Student: The target is a transcriptional regulator from Aeromonas: MQDVIDELNEMVRQAGSQAVASDLICQETGYSMPQSTISRLCRGEGKAGLICLTAYALRHALARRAVDDEVPPPDFP

The starting nanobody, numbered sequentially along its chain, is: QVQLQESGGGLVQAGGSLRLSCAVSGSLEGILYMDWYRQAPGKQRELVASLSNGGSTLYADSVKGRFTITRDNAKNTVYLQMNSLKPEDTAVYYCHAIRVPGRDFSDFDEYWGQGTQVTVSS

Predicted structure:
Amino acid sequence: MQDVIDELNEMVRQAGSQAVASDLICQETGYSMPQSTISRLCRGEGKAGLICLTAYALRHALARRAVDDEVPPPDFP
Amino acid sequence: QVQLQESGGGLVQAGGSLRLSCAVSGSLEGILYMDWYRQAPGKQRELVASLSNGGSTLYADSVKGRFTITRDNAKNTVYLQMNSLKPEDTAVYYCHAIRVPGRDFSDFDEYWGQGTQVTVSS
Repeated sequence: MQDVIDELNEMVRQAGSQAVASDLICQETGYSMPQSTISRLCRGEGKAGLICLTAYALRHALARRAVDDEVPPPDFP
Repeated sequence: QVQLQESGGGLVQAGGSLRLSCAVSGSLEGILYMDWYRQAPGKQRELVASLSNGGSTLYADSVKGRFTITRDNAKNTVYLQMNSLKPEDTAVYYCHAIRVPGRDFSDFDEYWGQGTQVTVSS
């Protein structure tokens, strides 16, 4: 579990802040994820499943942001 | 309850292509992510590709540019197009889904298919 918490913290750092991570997850998923919740999860405070899913959602959001920063390709299926 | 059924695995020569299919049935409402994982003998299972409900994708670095995950909503099927296959792509490939049935992220379920073997010969 600590390894997922460490990954979550690293991705929050990559996002820029907990506030930015909160916004990215909301944009990616359509679910509210307040900054205060991200703060608790980054400290390991919360259900293991929520920590894992939050990390998964943030990973997707960061990947999407990287694509959006490029000249848009035609692409998707 | 969600059921996942993979198909399309097989034996292929290096440089070849395969398309895996994952047929999804059951309670489809709330599926947030559809993924492909793979596991080679003696190795840990690894994420290969992931597709969010909103269309965002992730790929393992080892497959970027060669593999593409797509979805056909009319058929409730997720695909993994695998091009330029290499012997190191040899593994059992698993379909995976994450479902959030309500509005609460903490109440999610995971589902796995039984896997399909992909073997890439040199």

Tutor: Every structure and binding outcome here is a prediction drawn from a computed interface, not a measurement.

Student: If L58D is the only difference from the starting nanobody, does binding remain the same?

Tutor: No, it is predicted to decrease sharply. L58 in CDR2 rests against the target's R59 and H60, and with aspartate there is no reliable bound arrangement. A negative charge might look suitable beside arginine, but this spot seems to need leucine's nonpolar surface. The starting nanobody remains the parent sequence.

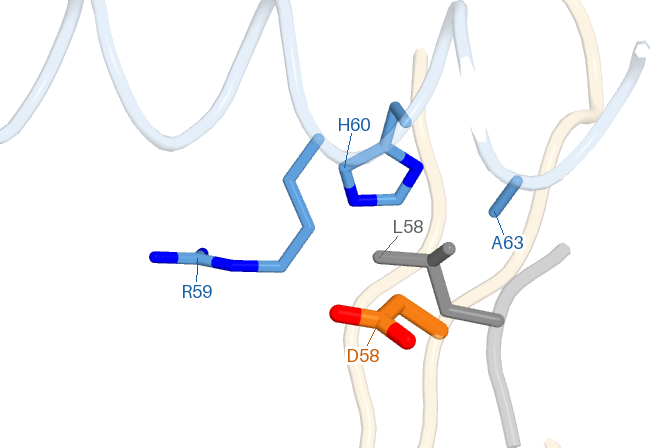
L58D beside target R59, H60 and A63, with the old side chain gray, the new one orange and target residues blue. Only one of the repeated predictions is pictured each time, with dashes for its possible hydrogen bonds; the text counts only contacts that most of the models share.

Student: How should the D107N design rank against the parent sequence?

Tutor: Above it in predicted binding, so it becomes the parent sequence. Neither side chain at this CDR3 position holds a lasting contact with the target. Nearby, binder R103 gains a hydrogen bond to the target's G30 backbone while binder G102 loses one to target Y31, and binder S56 engages target H60 more fully. Removing a charge may help the loop settle, but the contacts offer no direct explanation.

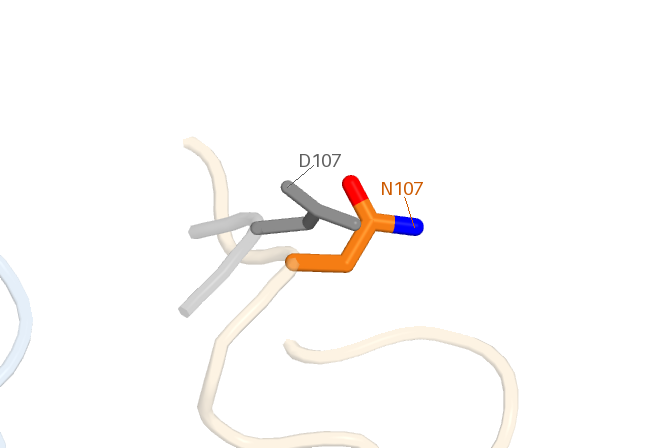
D107N, with no target residue near enough to draw.

Student: Is the nanobody a worse binder after Y33F?

Tutor: No, it is expected to bind about the same, and the parent sequence keeps Y33. Either ring at this CDR1 position lies against target L53, Y56, A57 and H60, which suggests that the hydroxyl adds little.

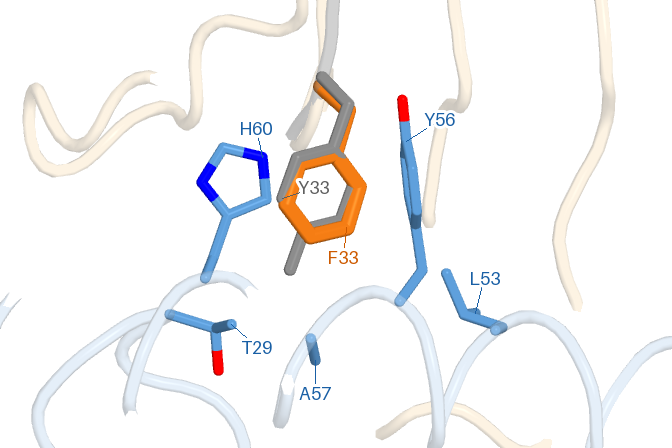
Y33F among target T29, L53, Y56, A57 and H60.

Student: Can you tell me whether S50L/S52D/F105Y damages the interface?

Tutor: Yes, predicted binding suffers badly, and no convincing complex emerges. In the parent's CDR2, S50 hydrogen bonds to target Y56 and H60, and S52 to target E28. Leucine cannot make such bonds, and aspartate would face another negative charge. In CDR3, F105Y brings a hydroxyl to a largely nonpolar patch including target I25, M33 and L53. Any of these could be responsible.

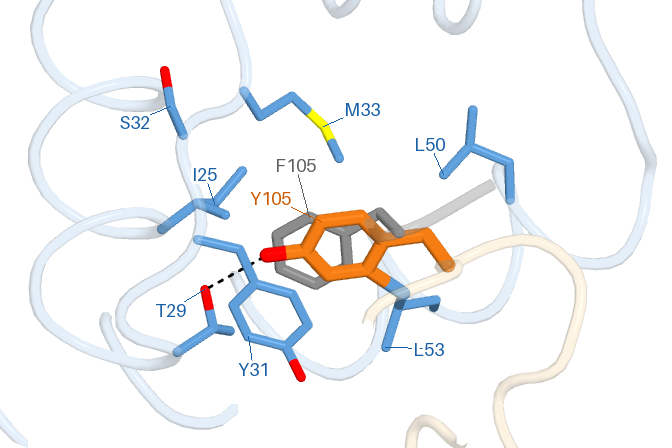
F105Y among target I25, T29, Y31, M33 and L53.

Student: What does Y33I/L58F do to the strength of the complex?

Tutor: It greatly weakens the modelled complex. Binder I33 still meets target Y56 and H60 but no longer reaches L53 and A57, while binder F58 keeps leucine's partners. Losing the broad ring at 33 is a plausible cause, though extra bulk at 58 may also hurt.

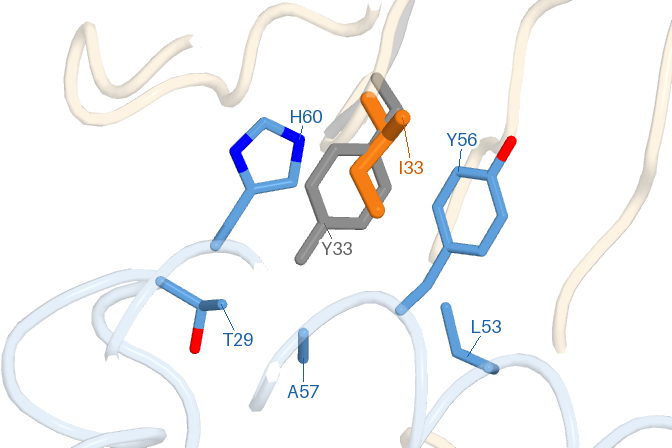
Y33I with target L53, Y56, A57 and H60.

Student: What happens to binding if we go with S52N/N53G/R103M?

Tutor: It is predicted to get much weaker. Binder N52 bonds to the backbone of target E28 and loses serine's contact with target H60, while G53 gives up an already faint contact. In CDR3, M103 lacks arginine's bond to the target's G30 backbone. The nanobody shifts, and its Y33 leaves target L53 and A57, so the damage seems to spread beyond the mutated sites.

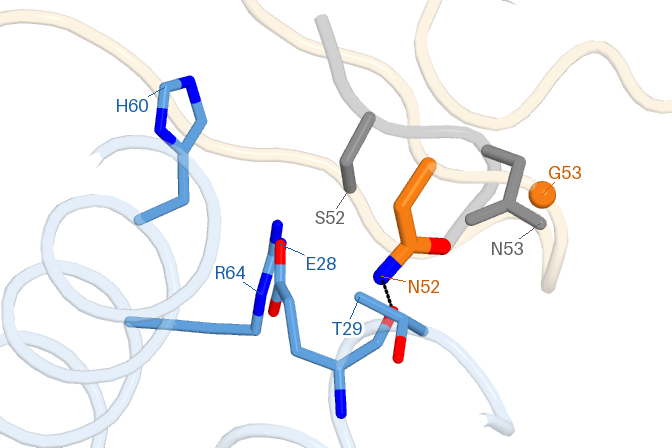
S52N/N53G near target E28, T29, H60 and R64.

Student: With T57L/L58W as the only difference from the parent sequence, does binding stay the same?

Tutor: No, computed binding falls steeply. Binder position 57 only grazes target H60 and A63 either way, and W58 still sits on target R59 and H60. Other contacts rearrange: binder L32 leaves target T29, and target Y56 trades its bond with binder S50 for one with Y37. The larger side chains may disturb how CDR2 sits.

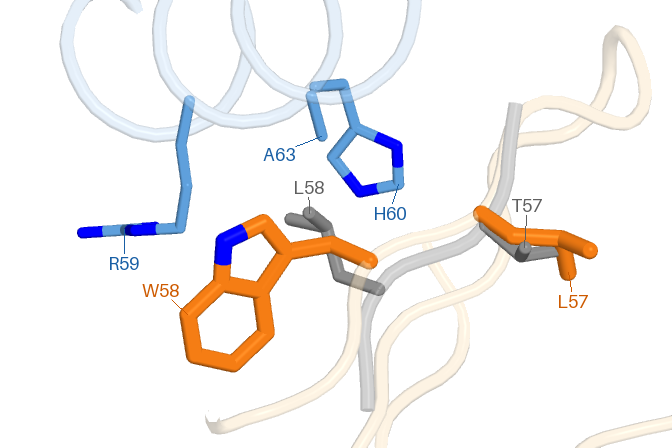
T57L/L58W beside target R59, H60 and A63.

Student: Where does Y33Q/T57Q/F108K rank against the parent sequence?

Tutor: Far below it in the predictions, with no dependable placement on the target. Binder T57 makes little contact, but Y33 and CDR3's F108 both cover target L53. Replacing those rings with a polar and a charged side chain probably strips away hydrophobic packing, though their separate effects are unknown.

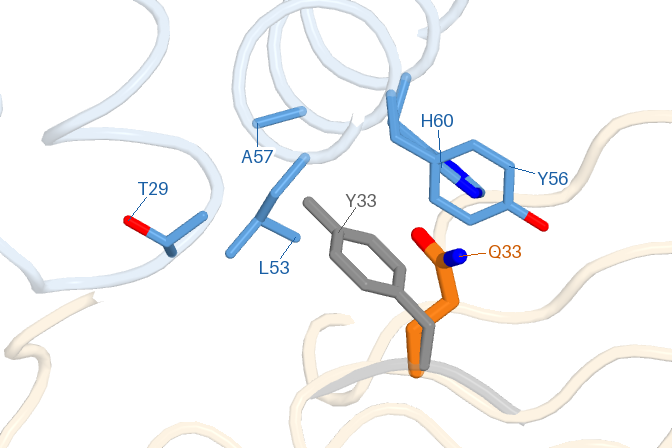
Y33Q laid onto the earlier design's pose, with target L53, Y56, A57 and H60.

Student: Does L32M/I98F make this a worse binder than the parent sequence?

Tutor: Yes, it is predicted to bind worse. M32 in CDR1 retains target T29 and Y31, and F98 in CDR3 adds target C52 to L53 and Y56. However, binder S50 and S52 lose their bonds to target Y56 and E28, which pair with binder Y37 and Y33 instead. The added packing may come at the expense of CDR2's fit.

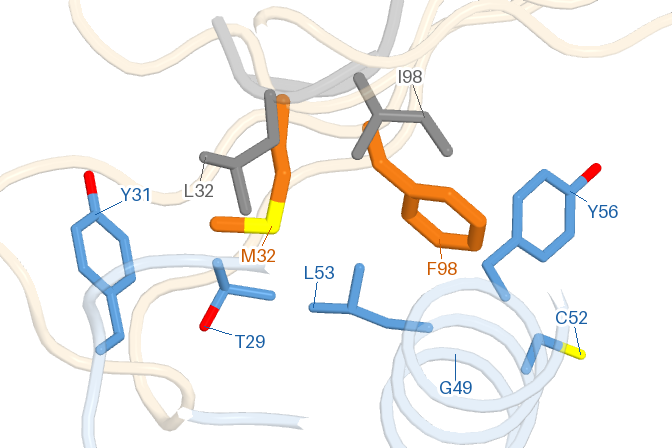
L32M/I98F with target T29, Y31, C52, L53 and Y56.

Student: Can you say whether R103G/F105W/S106E harms the interface?

Tutor: No, binding is expected to benefit, and this design becomes the parent sequence. In CDR3, W105 covers much the same patch as phenylalanine, reaches target A57 and hydrogen bonds to the target's S32 backbone. Where binder S106 only brushes target L50, E106 rests against it and forms a salt bridge with target R40. Together these gains seem to outweigh the loss of R103's hydrogen bond, though no single mutation can take the credit.

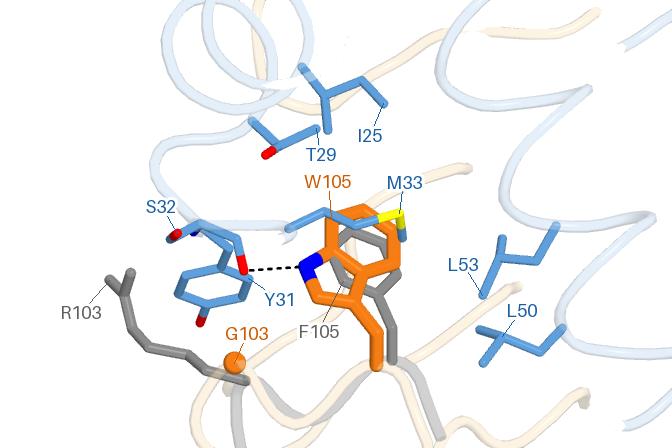
R103G/F105W with target I25, T29, Y31, S32, M33 and L53.

Student: How does G54A affect the strength of the complex?

Tutor: It weakens it, according to the prediction. This CDR2 residue keeps its backbone bond to target R64 and gains contact with target E28, but neighboring binder N53 loses its hold on target T29. Glycine may allow a turn that alanine strains.

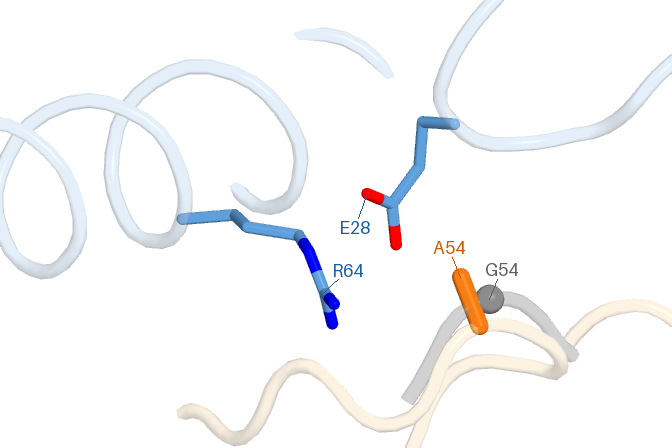
G54A near target E28 and R64.

Student: What happens to binding with G30I/S56Q/L58H?

Tutor: Predicted binding gets far weaker. I30 in CDR1 makes fuller contact with target Y31, but Q56 in CDR2 loses serine's hydrogen bonds to target H60. Binder H58 leaves target R59 for E28, and binder S50 also loses its bond to H60. Disruption around that target histidine is a likely cause.

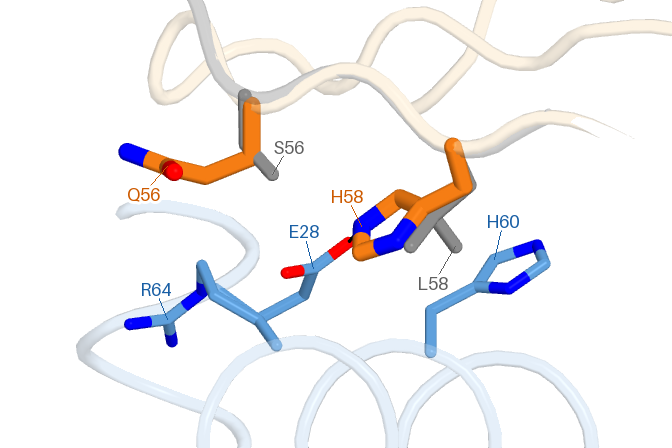
S56Q/L58H with target E28, H60 and R64, the old binder laid onto the new pose.

Student: If only L58V/V100I/E106K separates a design from the parent sequence, is binding unchanged?

Tutor: No, a large decrease is predicted. Binder V58 keeps target R59 and H60, and I100 in CDR3 keeps target Y31. K106 loses the salt bridge and puts a positive charge near target R40. That reversal is the clearest suspect, although the shorter valine may contribute.

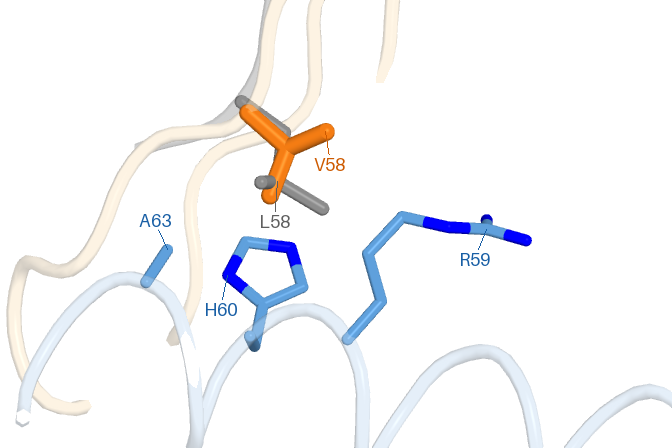
L58V beside target R59, H60 and A63.

Student: How should L51W/S56Y be ranked against the parent sequence?

Tutor: Well below it in modelled binding. In CDR2, L51 only skims target H60, and W51 has no consistent partner. The tyrosine replacing binder S56 lies against target E28 and R64 and gives up the bonds to H60. As with glutamine, a larger residue seems unable to do serine's job, though W51 could also distort the loop.

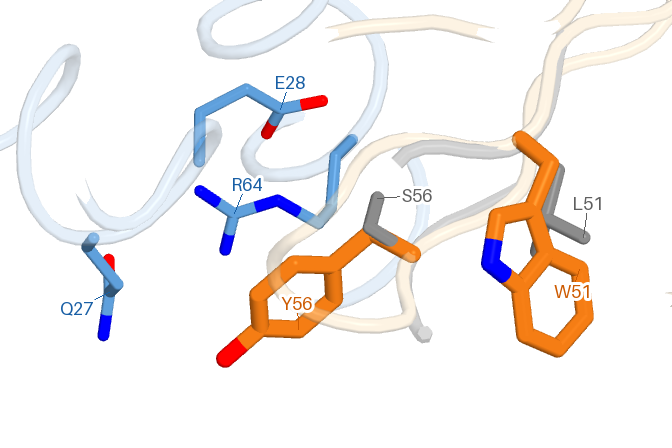
L51W/S56Y with target Q27, E28 and R64, the old binder laid onto the new pose.

Student: Is it a worse binder after S52T/W105Y?

Tutor: Yes, it is expected to be much worse, with no trustworthy bound structure. Threonine keeps a hydroxyl, but its methyl may crowd the spot where binder S52 meets target E28 and H60. Tyrosine may not reproduce tryptophan's packing or its bond to the target's S32 backbone. Both designs with Y105 also change S52, so the effects cannot be separated.

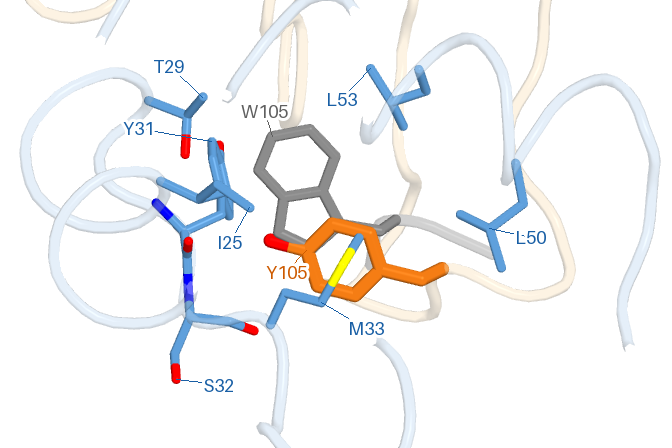
W105Y among target I25, T29, Y31, S32, M33 and L53.

Student: Can you tell me whether L32H/Y33F/L58K hurts the interface?

Tutor: Yes, computed binding suffers heavily, and the nanobody's placement becomes uncertain. Y33F alone is neutral in an earlier parent, so suspicion falls on the others. Binder H32 adds polarity where leucine meets target T29 and Y31, and K58 would bring a like charge toward target R59.

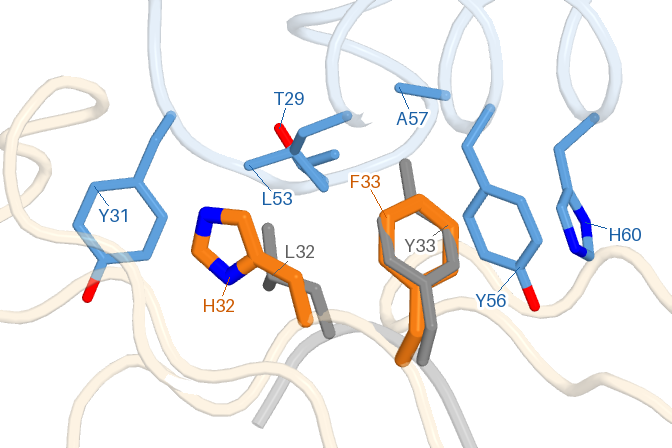
L32H/Y33F with target T29, Y31, L53, Y56 and H60.

Student: What does N53R/F108N do to the strength of the complex?

Tutor: It is predicted to strengthen it, and both mutations are kept. R53 in CDR2 preserves asparagine's bond to the target's T29 backbone, and its longer side chain lies against target Y31 and hydrogen bonds to it. N108 in CDR3 loses target G49 but still touches target L53, so a ring there appears dispensable. Arginine's reach may explain the gain, but neither mutation appears alone.

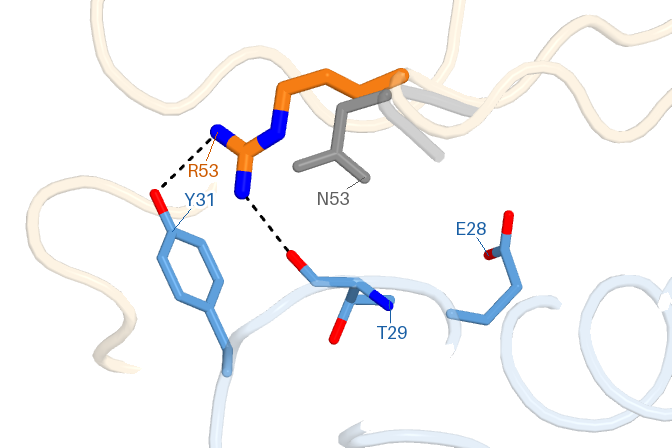
N53R near target E28, T29 and Y31.

Student: Which design is best overall?

Tutor: The one carrying N53R/R103G/F105W/S106E/D107N/F108N, with a confidently modelled interface and far better predicted binding than the start: QVQLQESGGGLVQAGGSLRLSCAVSGSLEGILYMDWYRQAPGKQRELVASLSRGGSTLYADSVKGRFTITRDNAKNTVYLQMNSLKPEDTAVYYCHAIRVPGGDWENNDEYWGQGTQVTVSS

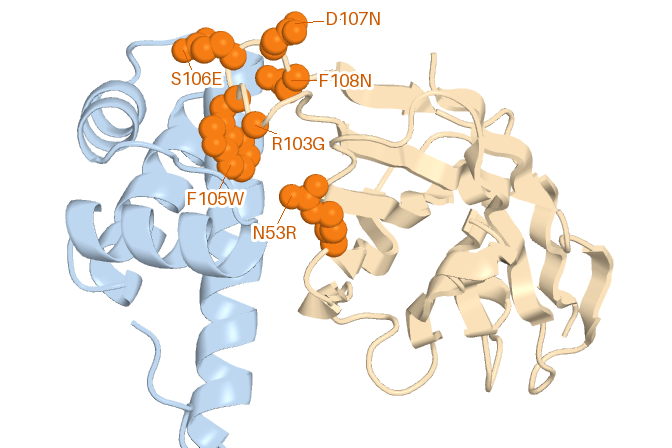
The final complex, with the target pale blue, the binder pale orange and side chains that differ from the start as orange spheres.

Student: So what does this target want from a binder?

Tutor: The predictions favor broad nonpolar coverage: an aromatic ring at binder 33 and isoleucine at 98 against target L53 and Y56, binder L32 and V100 against target Y31, and W105 on the patch around target I25 and M33. In CDR2 they favor small serines at 50, 52 and 56, hydrogen bonding around target E28, Y56 and H60, with leucine at 58. Binder E106 facing target R40 and binder R53 reaching target Y31 both belong to favored combinations.

They disfavor aspartate at binder 58 and alanine in place of G54. Less certainly, since these changes come in groups, they argue against other replacements for L58, enlarging those serines, removing the ring at 33 and placing a positive charge at 106.